# Editing a nanobody against a MORN repeat protein

A tryptophan followed by three glycines marks one loop of the binding site on this target, a MORN repeat variant from Bacteroidota, possibly one domain of a larger protein. The strands nearby are rich in tyrosine. The binder is a 122-residue nanobody, numbered sequentially rather than by an antibody scheme. All structures and binding outcomes here come from computation, not experiment.

Target: MLRVEYNDPDMKLRNRPTNWGGGVYLYKGQPFTGVETYHDPNTNILVAEYEYMDGIFDGRQATYWPNGKLKEEYFQKYDYHIGSFKRWDEKGNLISHQENDEFGNWIKTIL

Starting nanobody: QVQLQESGGGLVQAGGSLRLSCAVSGSIFRINLMDWYRQAPGKQRELVASLIGEVYTRYADSVKGRFTITRDNAKNTVYLQMNSLKPEDTAVYYCHARILLSDGSGRLLDYWGQGTQVTVSS

This is the structural model for those sequences.
Amino acid sequence: MLRVEYNDPDMKLRNRPTNWGGGVYLYKGQPFTGVETYHDPNTNILVAEYEYMDGIFDGRQATYWPNGKLKEEYFQKYDYHIGSFKRWDEKGNLISHQENDEFGNWIKTIL
Amino acid sequence: QVQLQESGGGLVQAGGSLRLSCAVSGSIFRINLMDWYRQAPGKQRELVASLIGEVYTRYADSVKGRFTITRDNAKNTVYLQMNSLKPEDTAVYYCHARILLSDGSGRLLDYWGQGTQVTVSS
């Protein structure tokens, strides 16, 4: 899967800013499908990953603690959280786990 | 609804300073990152400064050492302190935020402000 660092000069927003949120990101003029990465410029540690389909958040979204451990992981289907939403503390302990159905409706909270 | 409102722009002489503010309002669970972009007439929009999480900053080479991005989490506000301003800094400055909503769906969306003009005279 294509990986592109945040603020890559070939990654551009197609629509002008609005108060409604969202927009479609283009990579080299085409709707982006892949993973946008954000690294700490000083340490090169991976801080965040955002998956896109056709220029919109779709798939796995993840953030990391400064120690490199996973902080949050959740999944999107065009604007909506589907499936699991998990959070961990800095020690790697799972501290939150929620599940949504494929339409973004809450099913249950496990932790 | 989430809204981003920029303020603090204006006319300033070269060498001067301005502080931009971007206040975020609405149903916010978390602000994953906040940025400032700028667009000069006839040019493409460019990233000026980025703050991801609470501590990870990135700056365009043209502003390193002159601009500082900071965040006040209690006010959901990001600031851009602009020092040693140059005529080349003249642009409309836009606030951008990537926000996880608090509406129960967990939606992750990018939001943009309307922009604030900065004009630096020589």
């Amino acid at each position: 899967m294509l990986r592109v660092e945040y603020n890559d000069p070939d990654m551009k927003l197609r629509n002008r800013p609005t108060n409604w949120g969202g927009g479609v990101y283009l990579y080299k003029g085409q709707p982006f499908t892949g993973v946008e990465t954000y690294h700490d410029p000083n340490t090169n540690i991976l801080v965040a990953e955002y998956e896109y389909m056709d220029g919109i958040f779709d798939g796995r979204q993840a953030t990391y603690w400064p120690n490199g451990k996973l902080k949050e992981e959740y999944f999107q289907k065009y604007d909506y959280h589907i499936g699991s939403f998990k959070r961990w503390d800095e020690k790697g302990n799972l501290i939150s786990h929620q599940e949504n159905d494929e339409f973004g409706n809450w099913i249950k909270t496990i932790l | 609804q989430v809204q981003l409102q920029e303020s603090g722009g204006g006319l300033v002489q070269a060498g001067g300073s301005l502080r931009l503010s971007c206040a975020v309002s609405g149903s916010i669970f978390r602000i994953n990152l906040m940025d400032w972009y700028r667009q000069a007439p006839g040019k493409q929009r460019e990233l000026v400064a980025s703050l991801i999480g609470e501590v990870y900053t990135r700056y365009a080479d043209s502003v390193k050492g002159r601009f500082t991005i900071t965040r006040d989490n209690a006010k959901n506000t990001v600031y851009l302190q602009m020092n040693s301003l140059k005529p080349e800094d003249t642009a409309v400055y836009y606030c951008h935020a990537r926000i996880l909503l608090s509406d129960g769906s967990g939606r992750l969306l990018d939001y943009w402000g309307q922009g604030t003009q900065v004009t630096v005279s020589s």

In the starting model, the nanobody's CDR1 lies near target Y6, E72 and Y74, CDR2 covers Y38 and V47, and CDR3 stretches from W20 across Y50 and F57 to F85. Every edit is to the nanobody, and each variant is built on the best design so far.

## I52->V and G53->N

Do I52->V and G53->N improve the binder? They appear to: predicted binding strengthens, and both carry forward.

In CDR2, I52 rests against target Y38 and V47, while the smaller valine keeps only Y38. Asparagine reaches target V47 and T63, where glycine had no lasting contact. It may compensate for the shorter neighbor, but neither edit is tested alone.

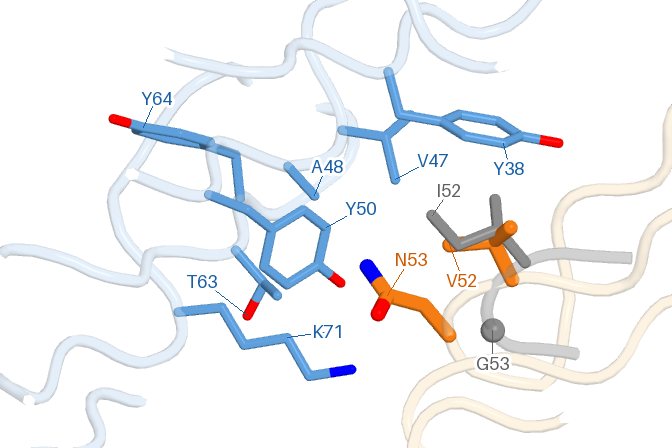
I52->V and G53->N near target Y38, V47 and T63, with old side chains gray, new ones orange and target residues blue. Throughout, dashed lines are the polar contacts of just the one model drawn; the text counts only contacts that most of the models share.

## Y111->S

Which binds more strongly, the Y111->S variant or the best design so far? The best design so far, by a wide predicted margin.

In CDR3, Y111 leans on target W20 and G21. With serine, the binder cannot be placed reliably. Serine may be too small to cover this loop, though there are no dependable new contacts to confirm that.

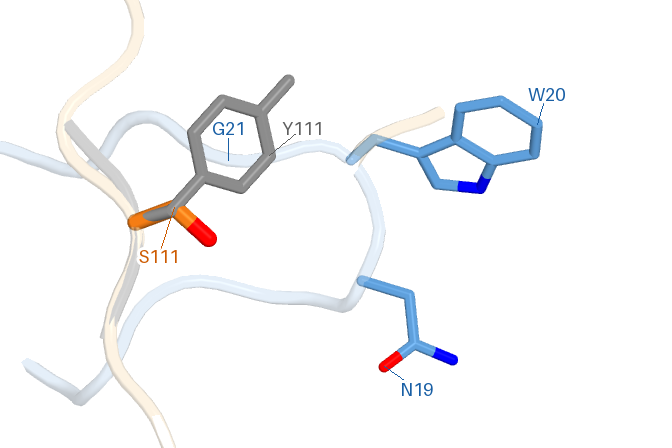
Y111->S, laid onto the earlier design's pose, near target N19, W20 and G21.

## N53->H and Y111->M

Do N53->H and Y111->M affect binding? They seem to: predicted binding weakens sharply, and both are dropped.

Histidine puts a ring where asparagine met target V47 and T63, and methionine puts a flexible chain where tyrosine met W20 and G21. The binding arrangement becomes uncertain, and either edit could be responsible.

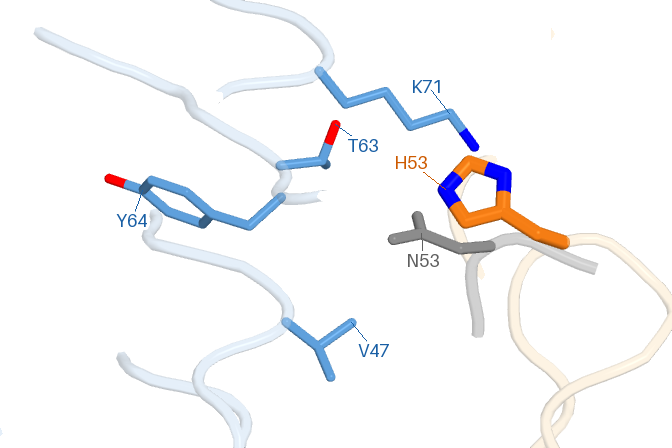
N53->H, laid onto the earlier design's pose, near target V47, T63 and K71.

## N32->D

Is the binder improved by N32->D? It appears so in the prediction, and D32 is kept.

In the best design so far, this CDR1 asparagine only grazes target Y50 and Y74. Aspartate forms hydrogen bonds to both. A carboxylate is a good acceptor for tyrosine hydroxyls, which plausibly outweighs repulsion from nearby target E72.

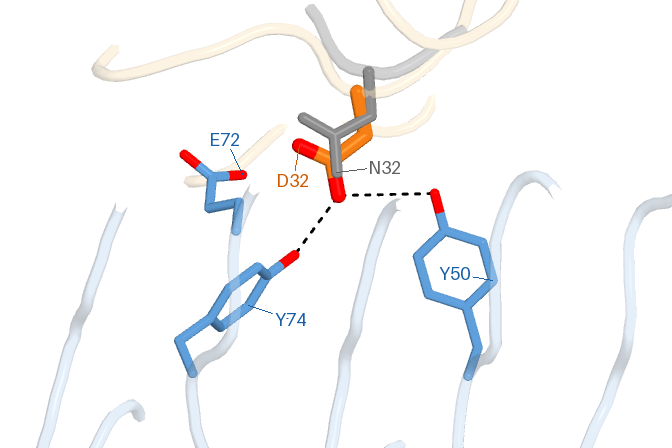
N32->D beside target Y50, E72 and Y74.

## T57->D, R98->Y and G104->R

How does a variant with T57->D, R98->Y and G104->R compare with the best design so far? Its predicted binding is far weaker, so it is discarded.

Binder T57 in CDR2 and G104 in CDR3 hardly meet the target. R98, also in CDR3, forms a salt bridge with target E36, hydrogen-bonds to Y52 and lies against Y50 and F57. Tyrosine cannot supply that positive charge, making it the likeliest culprit, but the edits are inseparable and the variant has no trustworthy placement.

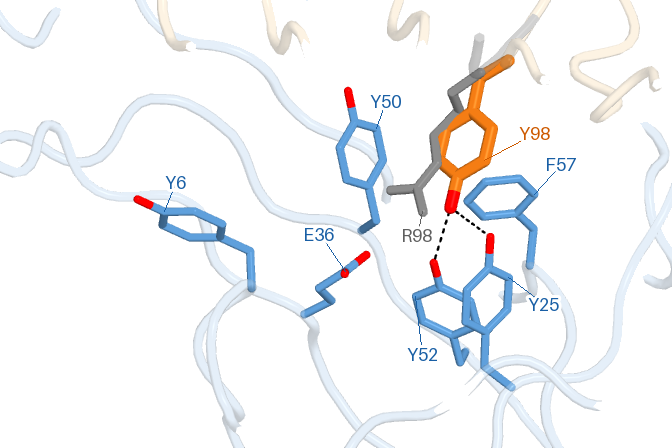
R98->Y among target E36, Y50, Y52 and F57.

## E54->D

Does E54->D affect binding? It doesn't appear to in the prediction, and E54 stays for now.

Neither acid holds a contact with the target from this CDR2 position. Shortening the side chain while keeping its charge presumably gives the target little to sense.

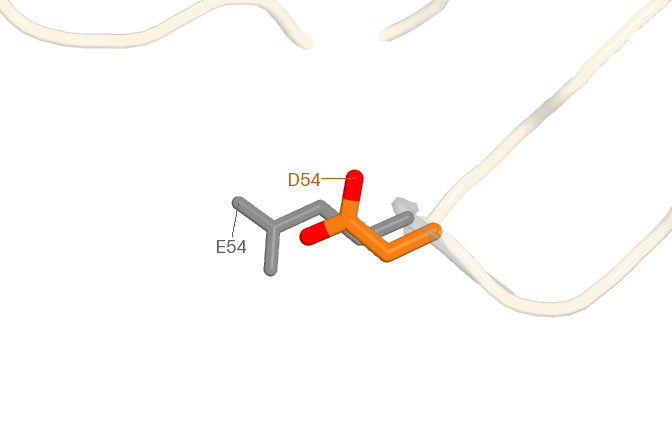
E54->D, with no target residue close enough to draw.

## V52->F and N53->G

Is the binder improved by V52->F and N53->G? It appears so: modelled binding is stronger, and both are adopted.

Valine, now touching target Y38 and V47, becomes a ring that also reaches A48, Y50 and T63. Glycine gives up the hydrogen bond that N53 has been making to target K71, and binder D32 loses its bond to Y74. The broader hydrophobic contact may repay these losses, with glycine perhaps making room.

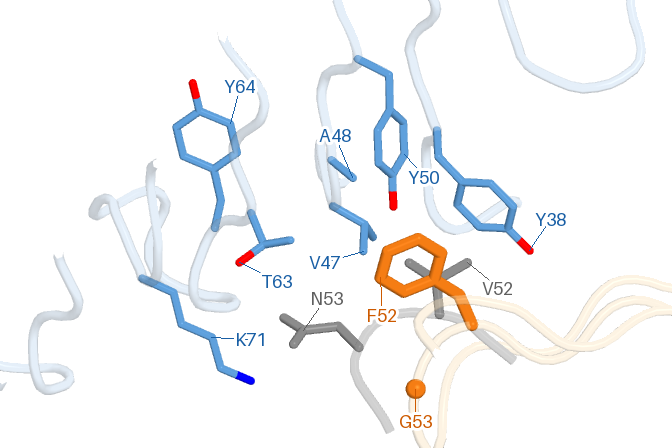
V52->F and N53->G near target Y38, V47, A48, Y50, T63 and K71.

## G106->R, D110->I and Y111->F

Which is stronger, the variant with G106->R, D110->I and Y111->F or the best design so far? The latter is predicted to bind more strongly and stays.

All three edits lie in CDR3. Where glycine just brushed target H81, arginine contacts H81 and F85 and hydrogen-bonds to Q98. Isoleucine keeps the backbone bond to target G22 but cannot make aspartate's hydrogen bond to Y25. Phenylalanine retains target G21 while losing N19 and W20. Binder D32 also loses its bond to Y50. Together, the losses seem to outweigh arginine's gains.

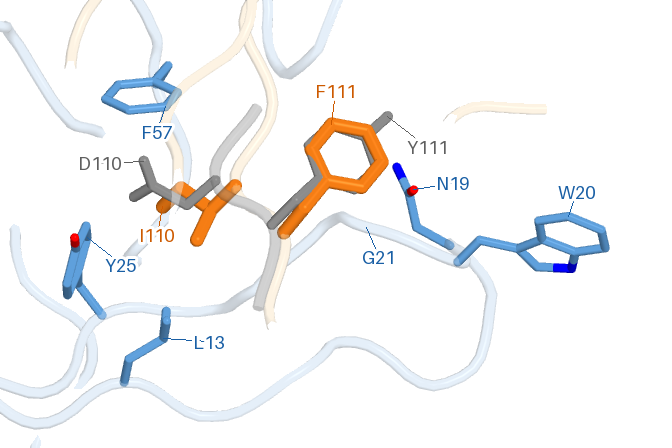
D110->I and Y111->F near target N19, W20, G21, Y25 and F57.

## R30->S, F52->V and E54->D

Do R30->S, F52->V and E54->D affect binding? They seem to: computed binding improves, and all three carry forward.

In CDR1, serine surrenders arginine's salt bridge to target E72 and only skims the surface. Valine retreats to target Y38 and V47, and position 54 remains out of contact. These losses don't explain the gain, but changes nearby might: binder F29 reaches target Q98, while D32 settles against Y50 and regains its bond to Y74.

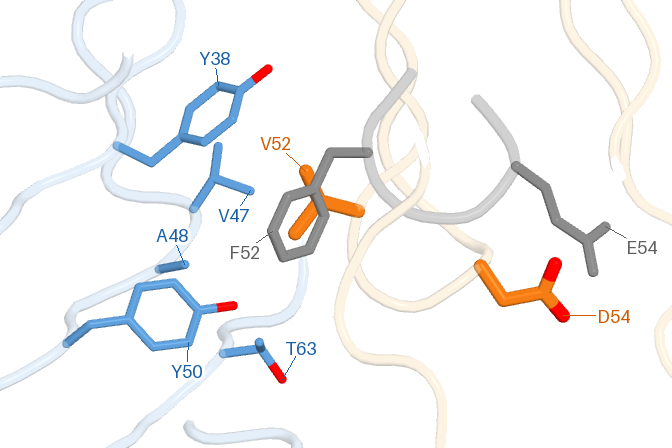
F52->V and E54->D, with target Y38, V47, A48, Y50 and T63.

## R58->H and R98->L

Is the binder improved by R58->H and R98->L? It appears not; predicted binding worsens greatly, and both arginines stay.

In CDR2, histidine trades R58's contacts with target Y38 and P41 for a hydrogen bond to Y6. Leucine preserves R98's contact with target Y50 and F57 but loses the E36 salt bridge and Y52 hydrogen bond. Hydrophobic contact alone may be insufficient there, although histidine could share the blame.

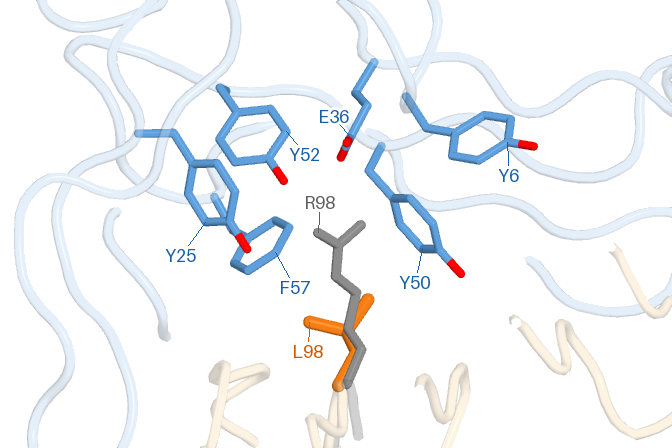
R98->L among target E36, Y50, Y52 and F57.

## S30->R, G53->N and R58->H

How does a variant with S30->R, G53->N and R58->H compare with the best design so far? It is predicted to bind far more weakly and is set aside.

R30 restores the salt bridge to target E72, but binder F29 loses F85 and Q98. Asparagine touches target T63 and K71, without the backbone bond that G53 now makes to K71. Histidine keeps target P41 but loses Y38. R58->H is shared with the previous variant, which casts suspicion on it without isolating it.

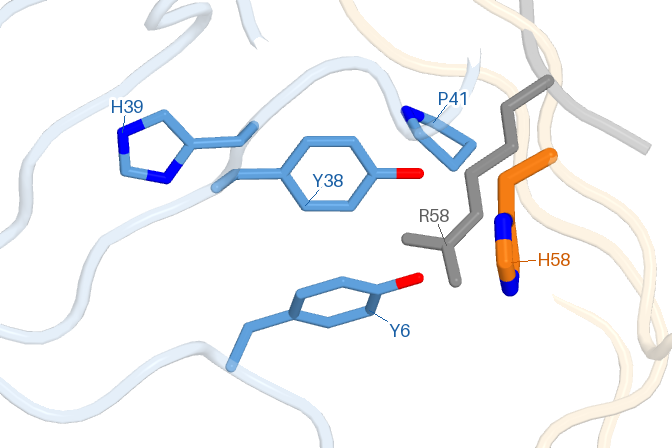
R58->H near target Y6, Y38, H39 and P41.

## D32->M and S50->I

Do D32->M and S50->I affect binding? They seem to: predicted binding falls steeply, and neither is kept.

D32 hydrogen-bonds to target Y50 and Y74, and binder S50, in CDR2, to Y38. Bulkier nonpolar side chains are poor partners for those hydroxyls. That is a plausible cause, though the model settles on no clear arrangement.

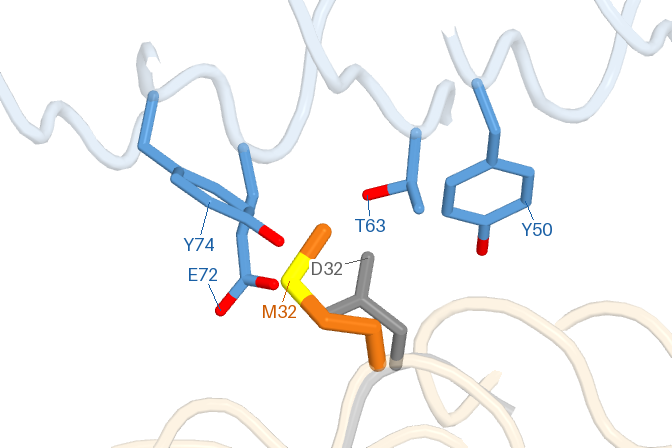
D32->M near target Y50, E72 and Y74.

## H96->K

Is the binder improved by H96->K? It appears not; predicted binding is about the same, so H96 stays.

At the base of CDR3, histidine is only marginally in contact with target Y6, whereas lysine hydrogen-bonds to it. The new bond may merely repay the cost of restraining a flexible, well-hydrated side chain.

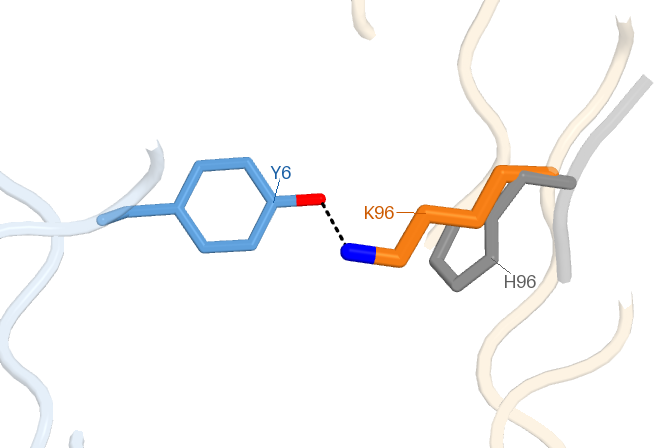
H96->K beside target Y6.

## S30->Y, V55->M and L108->M

Which binds more strongly, the variant with S30->Y, V55->M and L108->M or the best design so far? The prediction heavily favors the best design so far.

Tyrosine adds bulk near target E72, F85 and R87. Methionines replace V55 in CDR2, which sits against target W65, P66 and K71, and L108 in CDR3, which nestles among Y50, F57, Q61, Y74 and Q76. The branched side chains may fit better, but no reliable complex emerges to show which edit matters.

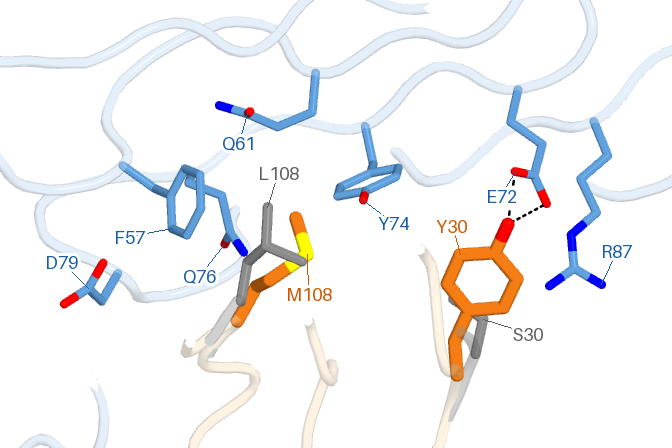
L108->M and S30->Y near target F57, Q61, E72, Y74, Q76 and R87.

## Y111->L

Does Y111->L affect binding? Not appreciably in the prediction, and Y111 is retained.

By now, this tyrosine contacts only target G21. Leucine loses that and just grazes P17, while binder Y37 gains a hydrogen bond to target N7 and R107 gains one to the W20 backbone. Despite the earlier serine result, a ring seems unnecessary in this design.

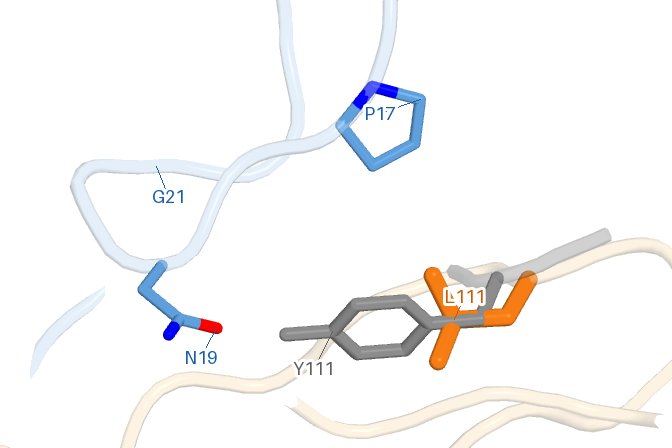
Y111->L near target P17, N19 and G21.

## S105->Y and Y111->H

Is the binder improved by S105->Y and Y111->H? It appears not; predicted binding hardly changes, and neither is adopted.

In CDR3, Y105 keeps serine's contact with target Y80 and adds a backbone bond to H81, while binder R107 loses Y80. Histidine gives up target G21 and finds no stable partner. The edits may offset each other, or both may matter little.

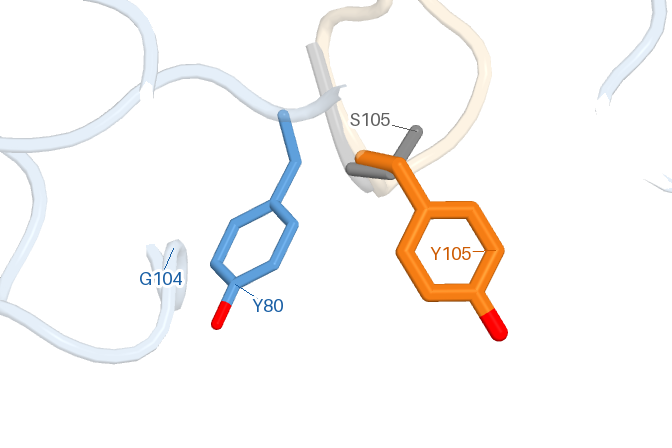
S105->Y near target Y80 and G104.

## What this target wants

The best design overall carries R30->S, N32->D, I52->V and E54->D. It is predicted to bind far better than the start, with a confidently modelled interface.

Final nanobody: QVQLQESGGGLVQAGGSLRLSCAVSGSIFSIDLMDWYRQAPGKQRELVASLVGDVYTRYADSVKGRFTITRDNAKNTVYLQMNSLKPEDTAVYYCHARILLSDGSGRLLDYWGQGTQVTVSS

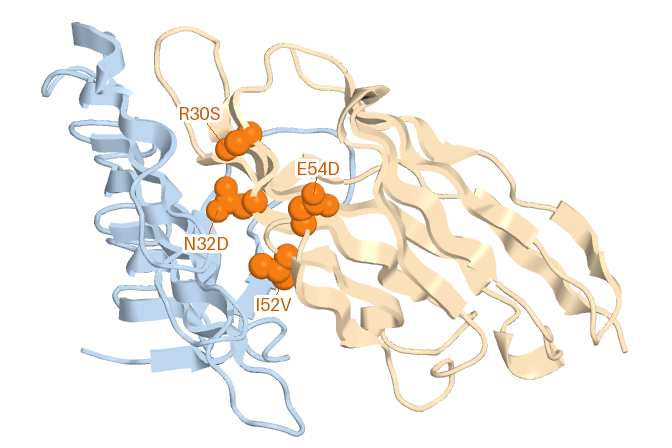
The final complex, with the target pale blue, the binder pale orange and side chains that differ from the start as orange spheres.

The predictions favor a binder that both covers the target's tyrosines and satisfies their hydroxyls. Aspartate at binder position 32, bonding to target Y50 and Y74, is the only edit that improves predicted binding on its own. Binder D35, S50 and D110 offer similar polar partners to target Y6, Y38 and Y25.

They also favor keeping arginine at 98, for target E36 and Y52, and at 58, against Y38 and P41. Binder V55 and L108 supply branched hydrophobic contact. The evidence for these four comes from combined edits, so each is less certain.

Position 52 accommodates valine or phenylalanine against target Y38, and position 30 needs no salt bridge. Positions 54 and 96 tolerate the substitutions tried. Position 111 accepts leucine, and histidine alongside Y105, in the final design, although serine is heavily penalized in an earlier one.

Above all, the predictions argue against replacing hydrogen-bonding side chains with nonpolar ones at 32, 50, 98 and 110, and against assuming that an extra contact means stronger binding.